# Shaping a nanobody against a UPF0235 protein

An aspartate sits in a loop of UPF0235 protein NCS13_1_0901, from an unclassified Neochlamydia, placing a negative charge beside a patch of largely hydrophobic side chains. That mixed surface is the target for the nanobody followed here. All structures and binding effects below are inferred by computation, not observed in experiments.

Target sequence: MFKSNLAPIYLPIKVVLKAKKSEIAGWENDRLRIRLSAIPEKGLANDELLRLLSITLGIPKTSLQIVQGKTARLKIVRIEGLSPQTLHHILLSK

Starting nanobody: EVQLLESGGGLVQPGGSLRLSCAASGFTFSSYIMSWVRQAPGKGPEWVSGILRKSGTAYYADSVKGRFTISRDNSKNTLYLQMNSLRAEDTAVYYCARTKNFFSPDAADYRGQGTLVTVSS

In silico complex, binder last:
Amino acid sequence: MFKSNLAPIYLPIKVVLKAKKSEIAGWENDRLRIRLSAIPEKGLANDELLRLLSITLGIPKTSLQIVQGKTARLKIVRIEGLSPQTLHHILLSK
Amino acid sequence: EVQLLESGGGLVQPGGSLRLSCAASGFTFSSYIMSWVRQAPGKGPEWVSGILRKSGTAYYADSVKGRFTISRDNSKNTLYLQMNSLRAEDTAVYYCARTKNFFSPDAADYRGQGTLVTVSS
Repeated sequence: MFKSNLAPIYLPIKVVLKAKKSEIAGWENDRLRIRLSAIPEKGLANDELLRLLSITLGIPKTSLQIVQGKTARLKIVRIEGLSPQTLHHILLSK
Repeated sequence: EVQLLESGGGLVQPGGSLRLSCAASGFTFSSYIMSWVRQAPGKGPEWVSGILRKSGTAYYADSVKGRFTISRDNSKNTLYLQMNSLRAEDTAVYYCARTKNFFSPDAADYRGQGTLVTVSS
């Protein structure tokens, strides 16, 4: 375990389904907008969301959990094993 | 200068209620998402609740969901936490925290000095 004392991060997300491709589409107000190519079937969109975040953030999928809005487009994802500074650099600055 | 000043803590019995307030100054309050973070004796900080820039869109840790209500009044630069059905495990110092685009116990770019809540029979 790299940093067992890192506190979890709670990331507000808005999901848009049936997109042409799965991508992080930037910030809209308070939420990270994420487009998913999955159809709105239980589990498919959520699995695709966590896979995309895992790849984008460079952390294992098991370090990610949807803790609110599991069946809604407005979600909170809990992220473990990532510093707030690293998350900021990946998602906010390019 | 950014300041966050918590108040409203105290000693209550299990099942009791408290309302915490956090007065903010020195920044544009309505442009930030806000959190309550607590730290129990001998434990690391725990995120309790967060609220987006617009009132009414709020999120809660599972341990407090249904018992606590976060709110904000952007016209008064004030953040609130209504705490009902308090339990011994809610005993902690409660901090008001300013964050950017996500919530974390450690991600606050500013937090106050805290207000102590003690739940004891």

Numbering runs sequentially along each chain, with no antibody scheme applied. At the start, the binder's CDR1 and CDR2 loops gather around that aspartate, Asp30, while CDR3 lies along target residues Ala7 to Pro12 and reaches the helix bearing Pro84 and Leu87. Each variant is made from, and compared with, the best design so far: the incumbent.

## 1. Tyr59Asp

Tyr59Asp, in CDR2, is expected to hurt binding badly. The tyrosine hydrogen-bonds to target Arg31 and rests against Gln68 and Ile76, whereas the variant cannot be placed reliably on the target. An aspartate might seem a good partner for arginine, but it probably lacks the reach and the broad ring surface this spot calls for.

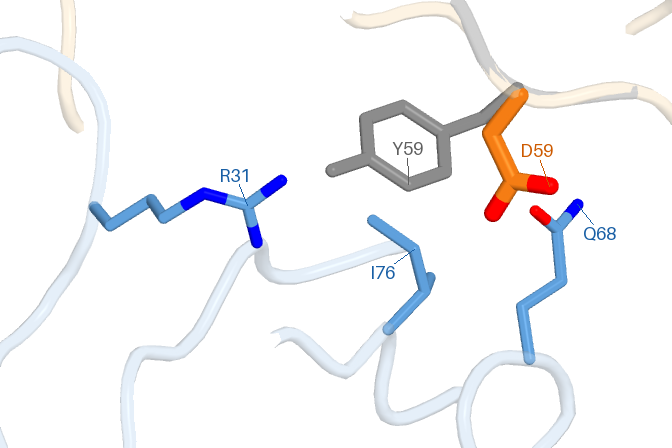
Tyr59Asp overlaid on the earlier pose, with the old side chain gray, the new one orange, and target Arg31, Gln68 and Ile76 blue. Only one of the repeated predictions is pictured each time, with dashes for its possible hydrogen bonds; the text counts only contacts that most of the models share.

## 2. Ile33Asp, Leu52Ile and Ser104Gln

With Ile33Asp, Leu52Ile and Ser104Gln, one change in each CDR, predicted binding is far weaker. In the incumbent, Ile33 and Leu52 both lean on target Asp30, and Ser104 hydrogen-bonds to the backbone of target Pro8. The variant has no dependable pose. A new negative charge beside Asp30 is a plausible culprit, though the changes cannot be separated.

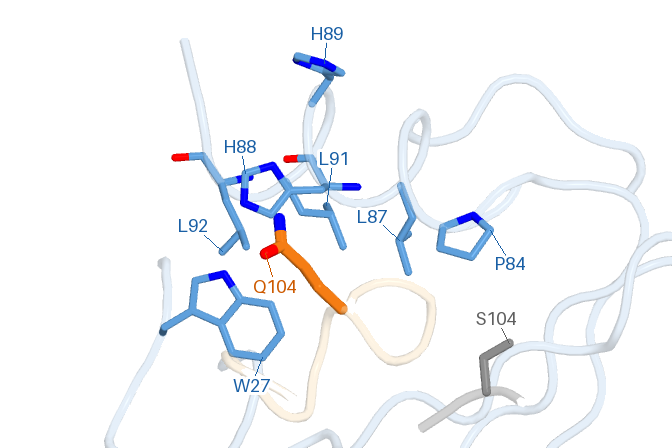
Ser104Gln overlaid on the earlier pose, with target residues including Trp27, Pro84, Leu87 and His88.

## 3. Pro105Trp

Pro105Trp, in CDR3, leaves predicted binding about the same. The proline touches target Ala7, while the tryptophan finds no lasting partner. This suggests that the proline's contact is worth little, and that a big ring adds nothing unless it has a surface to cover. Proline stays.

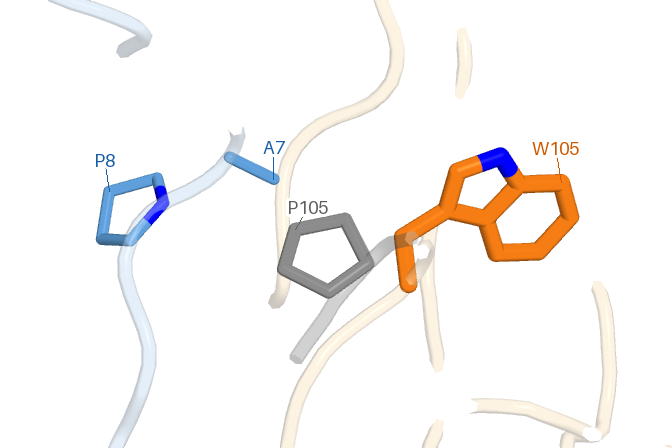
Pro105Trp with target Ala7 and Pro8.

## 4. Leu52Trp, Tyr59Thr and Phe103Leu

The variant combining Leu52Trp and Tyr59Thr in CDR2 with Phe103Leu in CDR3 is expected to be a much weaker binder. The incumbent's Leu52 and Phe103 both lie against target Pro12, and Phe103 also meets target Tyr10 through packing and a backbone-to-backbone hydrogen bond. The new arrangement is uncertain, but enlarging one side chain while removing the rings at 59 and 103 could create both crowding and gaps.

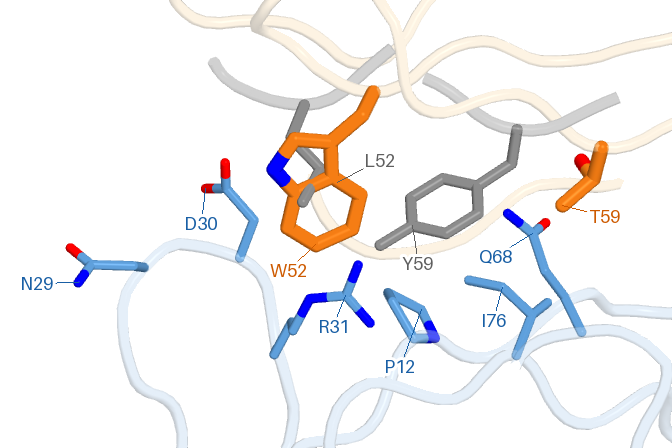
Leu52Trp and Tyr59Thr with target Pro12, Asn29, Asp30, Arg31, Gln68 and Ile76.

## 5. Leu52Asp and Ser104Tyr

Together, Leu52Asp and Ser104Tyr are expected to hurt a great deal. No trustworthy complex emerges, so only the old contacts offer clues. The aspartate puts a negative charge where leucine covers target Pro12 and Asp30, and the tyrosine puts a large ring where serine fits against target Pro8 and Ile9. Either could be responsible.

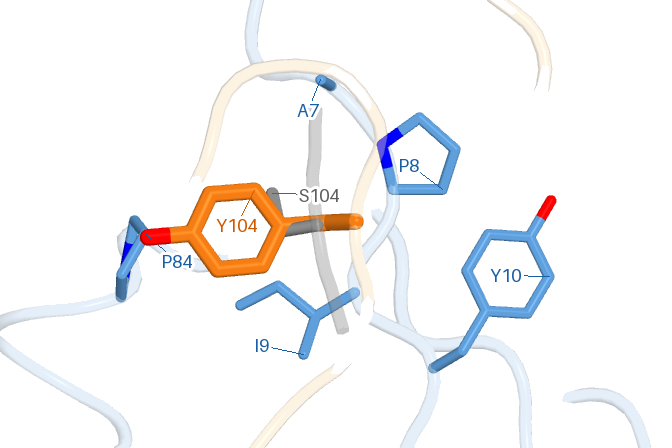
Ser104Tyr with target Ala7 through Tyr10 and Pro84.

## 6. Phe102Asn and Ala107Ser

Predicted binding is much weaker with the CDR3 changes Phe102Asn and Ala107Ser. Phe102 normally sits among target Ile9, Leu11, Pro84 and Leu87, between strand and helix, and Ala107 also meets Pro84. The variant's position is unresolved. A small polar amide seems a poor substitute for a phenyl ring in such oily surroundings, although that change is not tested alone.

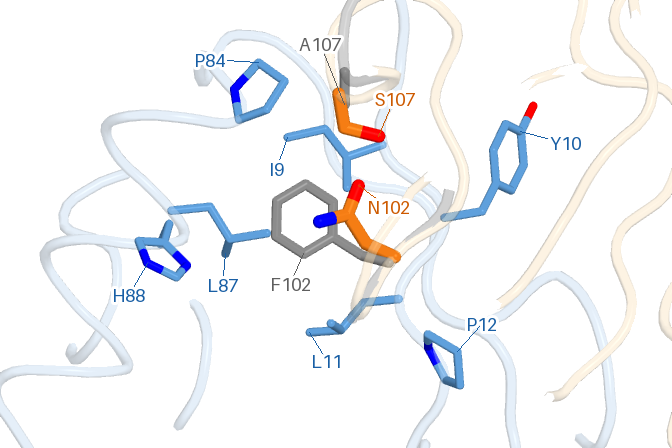
Phe102Asn and Ala107Ser with target residues including Ile9, Leu11, Pro84 and Leu87.

## 7. Leu52Tyr, Asn101Ser and Phe102Trp

Leu52Tyr, Asn101Ser and Phe102Trp are expected to make a far weaker binder. The changes shorten CDR3's Asn101, which rests on target Trp27 and Leu92, and enlarge the side chains at 52 and 102, which already fit against the target. The larger rings may lack room, but without a reliable structure this remains a guess.

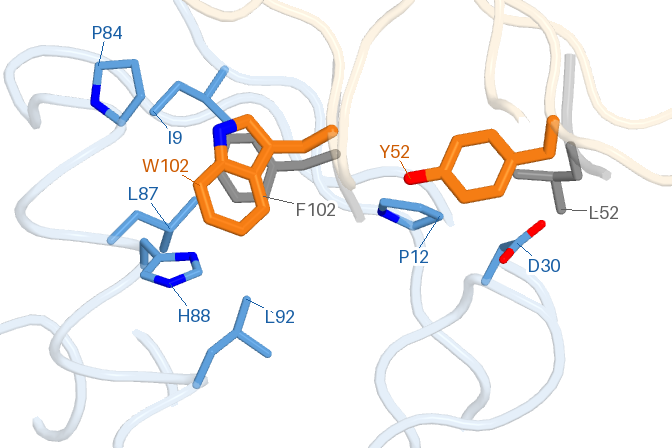
Phe102Trp and Leu52Tyr with target residues including Ile9, Pro12, Asp30 and Leu87.

## 8. Asp106Trp

Asp106Trp, in CDR3, is expected to hurt, though less severely than the earlier losses. The aspartate lies against target Ala7, and with tryptophan the nanobody has no well-defined placement. That modest contact does not readily explain the loss, so perhaps the aspartate helps shape the loop.

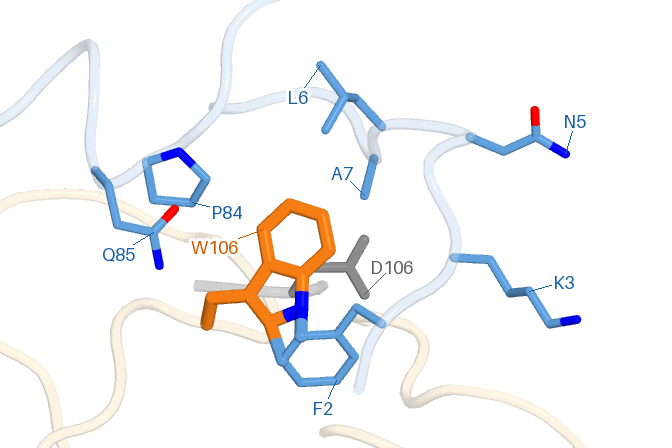
Asp106Trp with target residues including Phe2, Leu6, Ala7 and Pro84.

## 9. Tyr59Ser, Phe103Gly and Asp106Gly

Under Tyr59Ser, Phe103Gly and Asp106Gly, predicted binding is far weaker. The variant gives up the ring that covers target Gln68 and Ile76, the ring over Tyr10 and Pro12, and the side chain near Ala7. It settles into no convincing pose. Lost packing is a likely cause, and the glycines may also leave CDR3 too flexible.

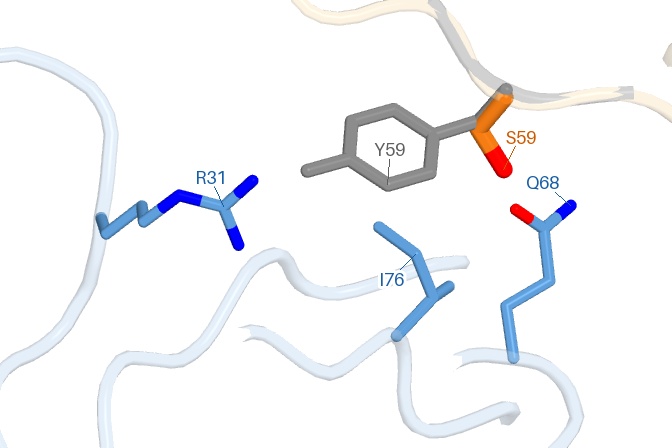
Tyr59Ser overlaid on the earlier pose, with target Arg31, Gln68 and Ile76.

## 10. Ser104Asp

Ser104Asp on its own is expected to hurt severely. Serine hydrogen-bonds to the backbone of target Pro8 and nestles against Ile9, while the aspartate's contacts cannot be established. A charged carboxylate cannot donate a hydrogen bond and is costly to pull out of water, which may make it unwelcome beside this nonpolar stretch. The starting design is still the incumbent.

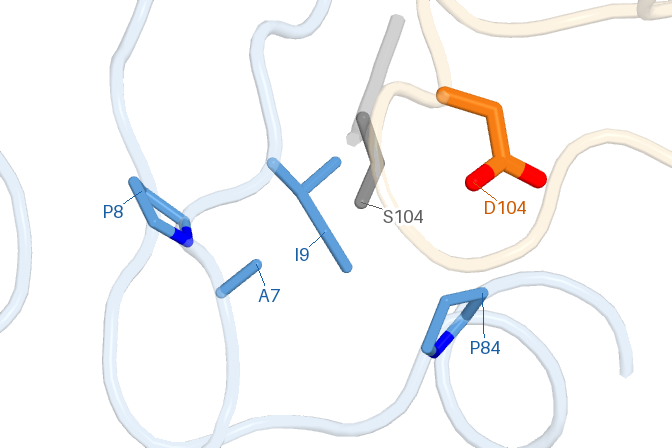
Ser104Asp overlaid on the earlier pose, with target Ala7, Pro8, Ile9 and Pro84.

## 11. Asn101Gly

Asn101Gly is expected to help, and this variant becomes the incumbent. Where asparagine presses on target Trp27 and Leu92, glycine only grazes Leu11, Pro12, Trp27 and Asp30. Elsewhere, the backbone of binder Ala58 gains a hydrogen bond to target Gln68, and Phe103 reaches target Ile76. In exchange, Tyr59 loses its bond to target Arg31, and Ser104 eases off target Ile9.

Removing the side chain may let CDR3 bend or settle more comfortably. A residue that touches the target is not necessarily helping.

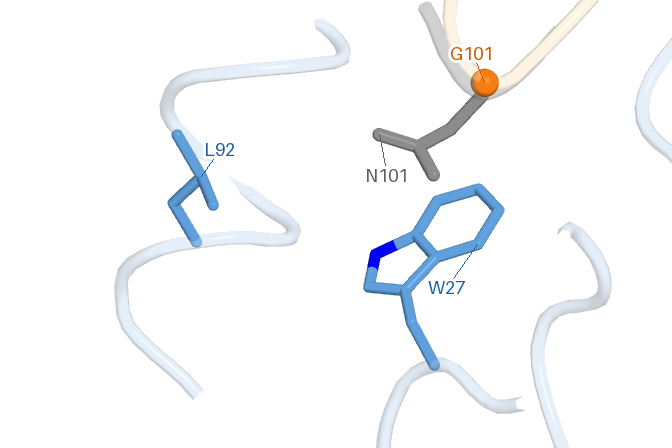
Asn101Gly with target Trp27 and Leu92.

## 12. Arg53Ser, Ser104Gly and Ala107Ser

With Arg53Ser, Ser104Gly and Ala107Ser, predicted binding is stronger, and all three are carried forward. In CDR2, Ser53 replaces the arginine's salt bridge to target Asp30 with a side-chain hydrogen bond, keeping the backbone bond to the same residue. In CDR3, Gly104 brushes target Pro8 and Tyr10, and Ser107 skims Ile9 and Pro84.

Binder Tyr59 recovers its bond to target Arg31 as Ala58 loses its own to Gln68. Binder Lys54 and Phe102 now reach target Asn29 and Leu92, respectively. Less bulk at 53 and 104 may allow a closer fit, but no single change can claim the gain.

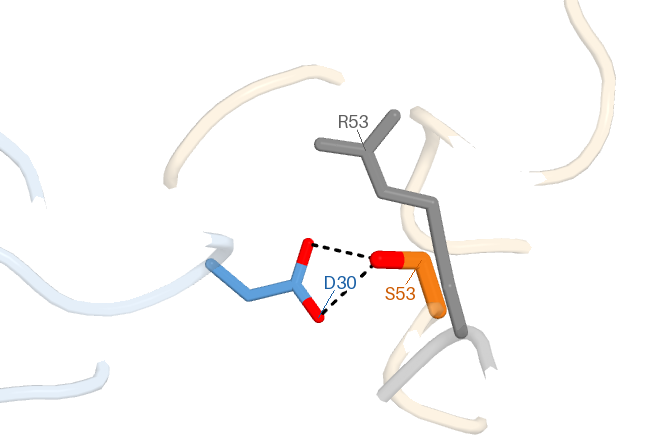
Arg53Ser with target Asp30.

## 13. Ile33Ala, Lys100Leu and Gly101Phe

The variant carrying Ile33Ala, Lys100Leu and Gly101Phe is expected to be a much weaker binder. Ala33 still meets target Asp30, Leu100 in CDR3 lightly touches target His88, and Phe101 spreads over target Trp27, His88 and Leu92. Binder Asp106 also picks up target Pro84.

However, binder Lys54, Phe102 and Pro105 lose their respective contacts with target Asn29, Leu92 and Pro8. The new ring may displace its neighbours, which would fit glycine's advantage at 101, but the other changes could equally be at fault.

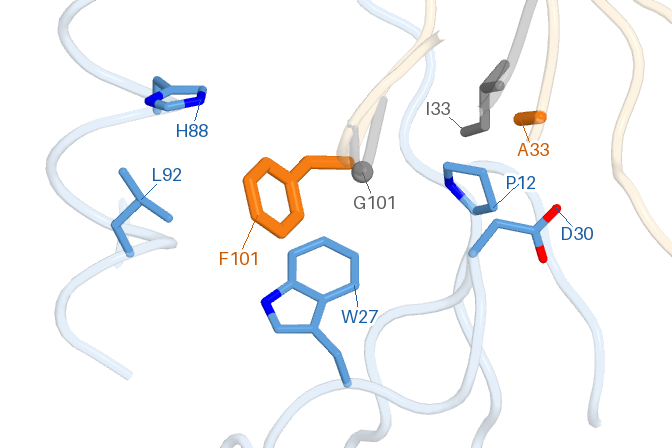
Gly101Phe and Ile33Ala with target Pro12, Trp27, Asp30, His88 and Leu92.

## 14. Leu52Tyr and Ser53His

Leu52Tyr and Ser53His are expected to hurt greatly. The incumbent's Leu52 fits against target Pro12, Asp30 and Arg31, while Ser53 holds Asp30 through both backbone and side chain. The variant yields no clear binding geometry. Adjacent rings may simply be too bulky for this close approach to the target's loop.

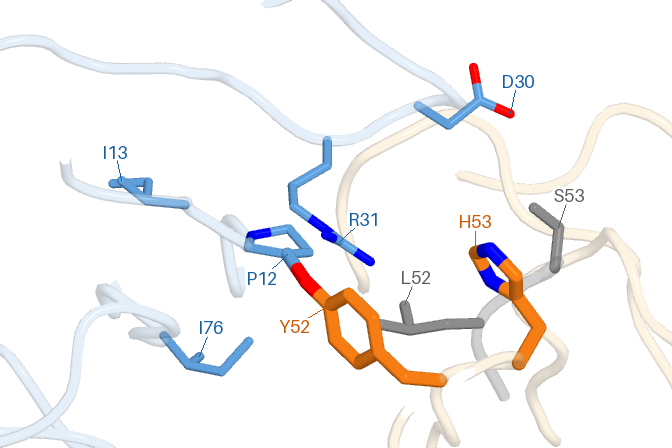
Leu52Tyr and Ser53His with target Pro12, Ile13, Asp30, Arg31 and Ile76.

## 15. Lys100Leu

With Lys100Leu alone, predicted binding is far weaker. Lysine has only a glancing contact with target Leu92, whereas leucine sits against His88. Meanwhile, binder Phe102, Phe103 and Pro105 come away from target Leu92, Pro12 and Pro8, respectively. In this version of CDR3, the local gain seems to come at the expense of the rest of the loop.

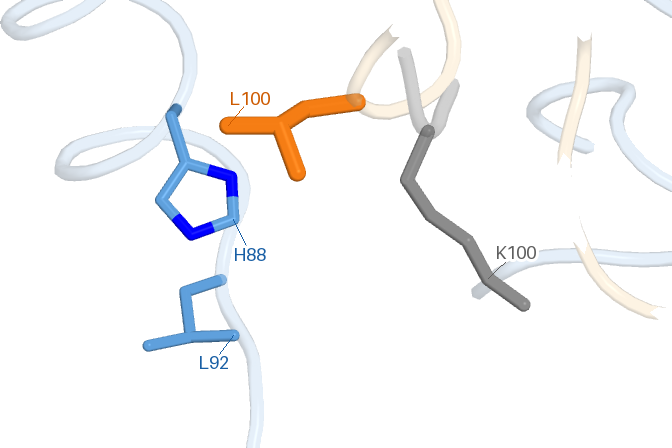
Lys100Leu with target His88 and Leu92.

## 16. Leu52His

Leu52His is expected to give a much weaker binder. Histidine keeps the leucine's contacts with target Pro12, Asp30 and Arg31 and even adds a hydrogen bond to Asp30, so the contacts do not explain the result. One possibility is that burying a flat, polar ring in a space suited to leucine costs more than the bond repays.

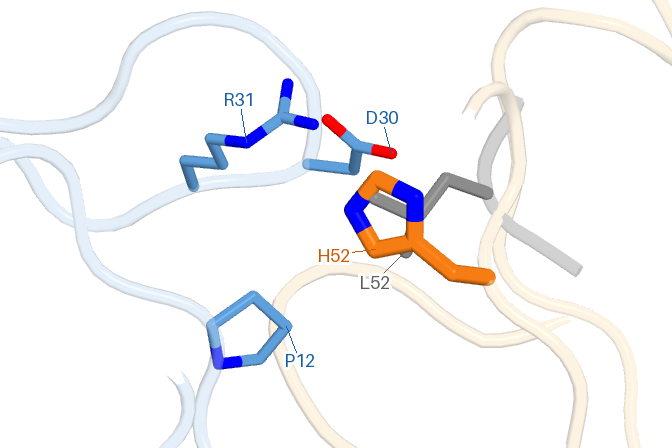
Leu52His with target Pro12, Asp30 and Arg31.

## 17. Thr99Met and Lys100Leu

Thr99Met and Lys100Leu together are expected to help, and the variant becomes the incumbent. Neither threonine nor methionine at CDR3 position 99 makes lasting contact with the target. Leu100 again rests on target His88, while binder Lys54, Phe102 and Phe103 lose packing against target Asn29, Leu92 and Tyr10, respectively.

These contacts do not account for the gain. Yet only Met99 distinguishes this design from variant 15, so it turns a large predicted loss into an improvement, perhaps by supporting a loop shape that accommodates Leu100. Whether it would help without the leucine is untested.

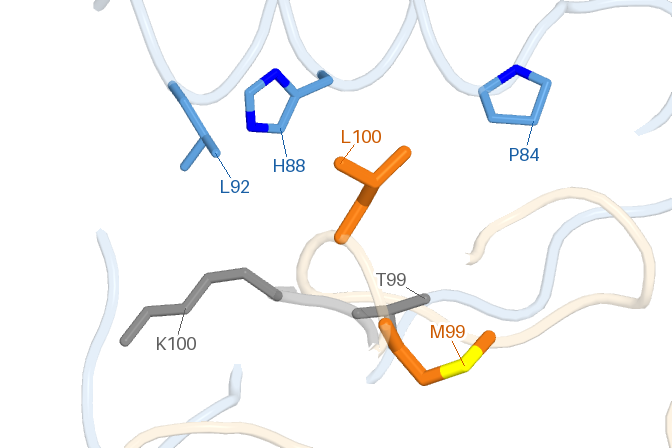
Lys100Leu and Thr99Met with target Pro84, His88 and Leu92.

## The resulting design

Variant 17 is the best overall, carrying Arg53Ser, Thr99Met, Lys100Leu, Asn101Gly, Ser104Gly and Ala107Ser. Its predicted binding is far stronger than the starting nanobody's, and its interface is modelled with confidence.

Final sequence: EVQLLESGGGLVQPGGSLRLSCAASGFTFSSYIMSWVRQAPGKGPEWVSGILSKSGTAYYADSVKGRFTISRDNSKNTLYLQMNSLRAEDTAVYYCARMLGFFGPDSADYRGQGTLVTVSS

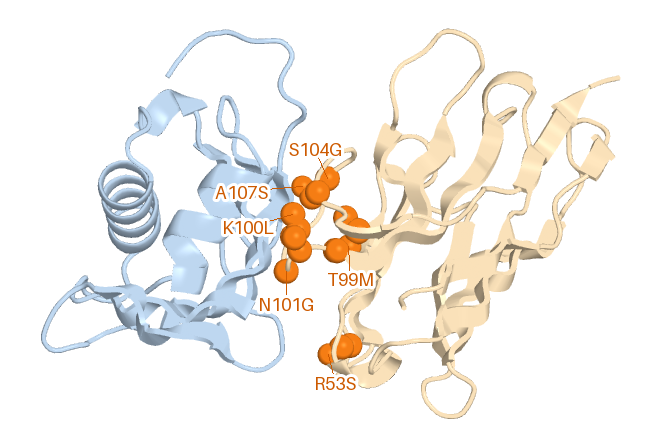
The whole final complex, with the target pale blue, the binder pale orange, and side chains that differ from the start as orange spheres.

## What this target wants

The predictions favor an interface built on aromatic and hydrophobic side chains. Binder Phe102 lies among target Ile9, Leu11, Pro84, Leu87 and His88, while Phe103 covers target Pro12 and pairs its backbone with Tyr10. Both look important, though they are only ever changed alongside other residues. Single changes support Tyr59, which spans target Arg31, Gln68 and Ile76, and Leu52, beside target Asp30. Every variant that replaces either is expected to bind far more weakly.

Around these anchors, the predictions favor small residues: glycine at 101 and, as a group, Ser53, Gly104 and Ser107. Target Asp30 appears well served by hydrogen bonds from Ser53 and packing from Ile33 and Leu52, with no need for a salt bridge. Leucine at 100, against target His88, is favored only in the company of Met99.

The predictions argue against stripping away the aromatic anchors, placing aspartate at 59 or 104, and putting tryptophan at 106. Variants with a ring at 52 or 101 also fare poorly, even when that ring makes new contacts with the target.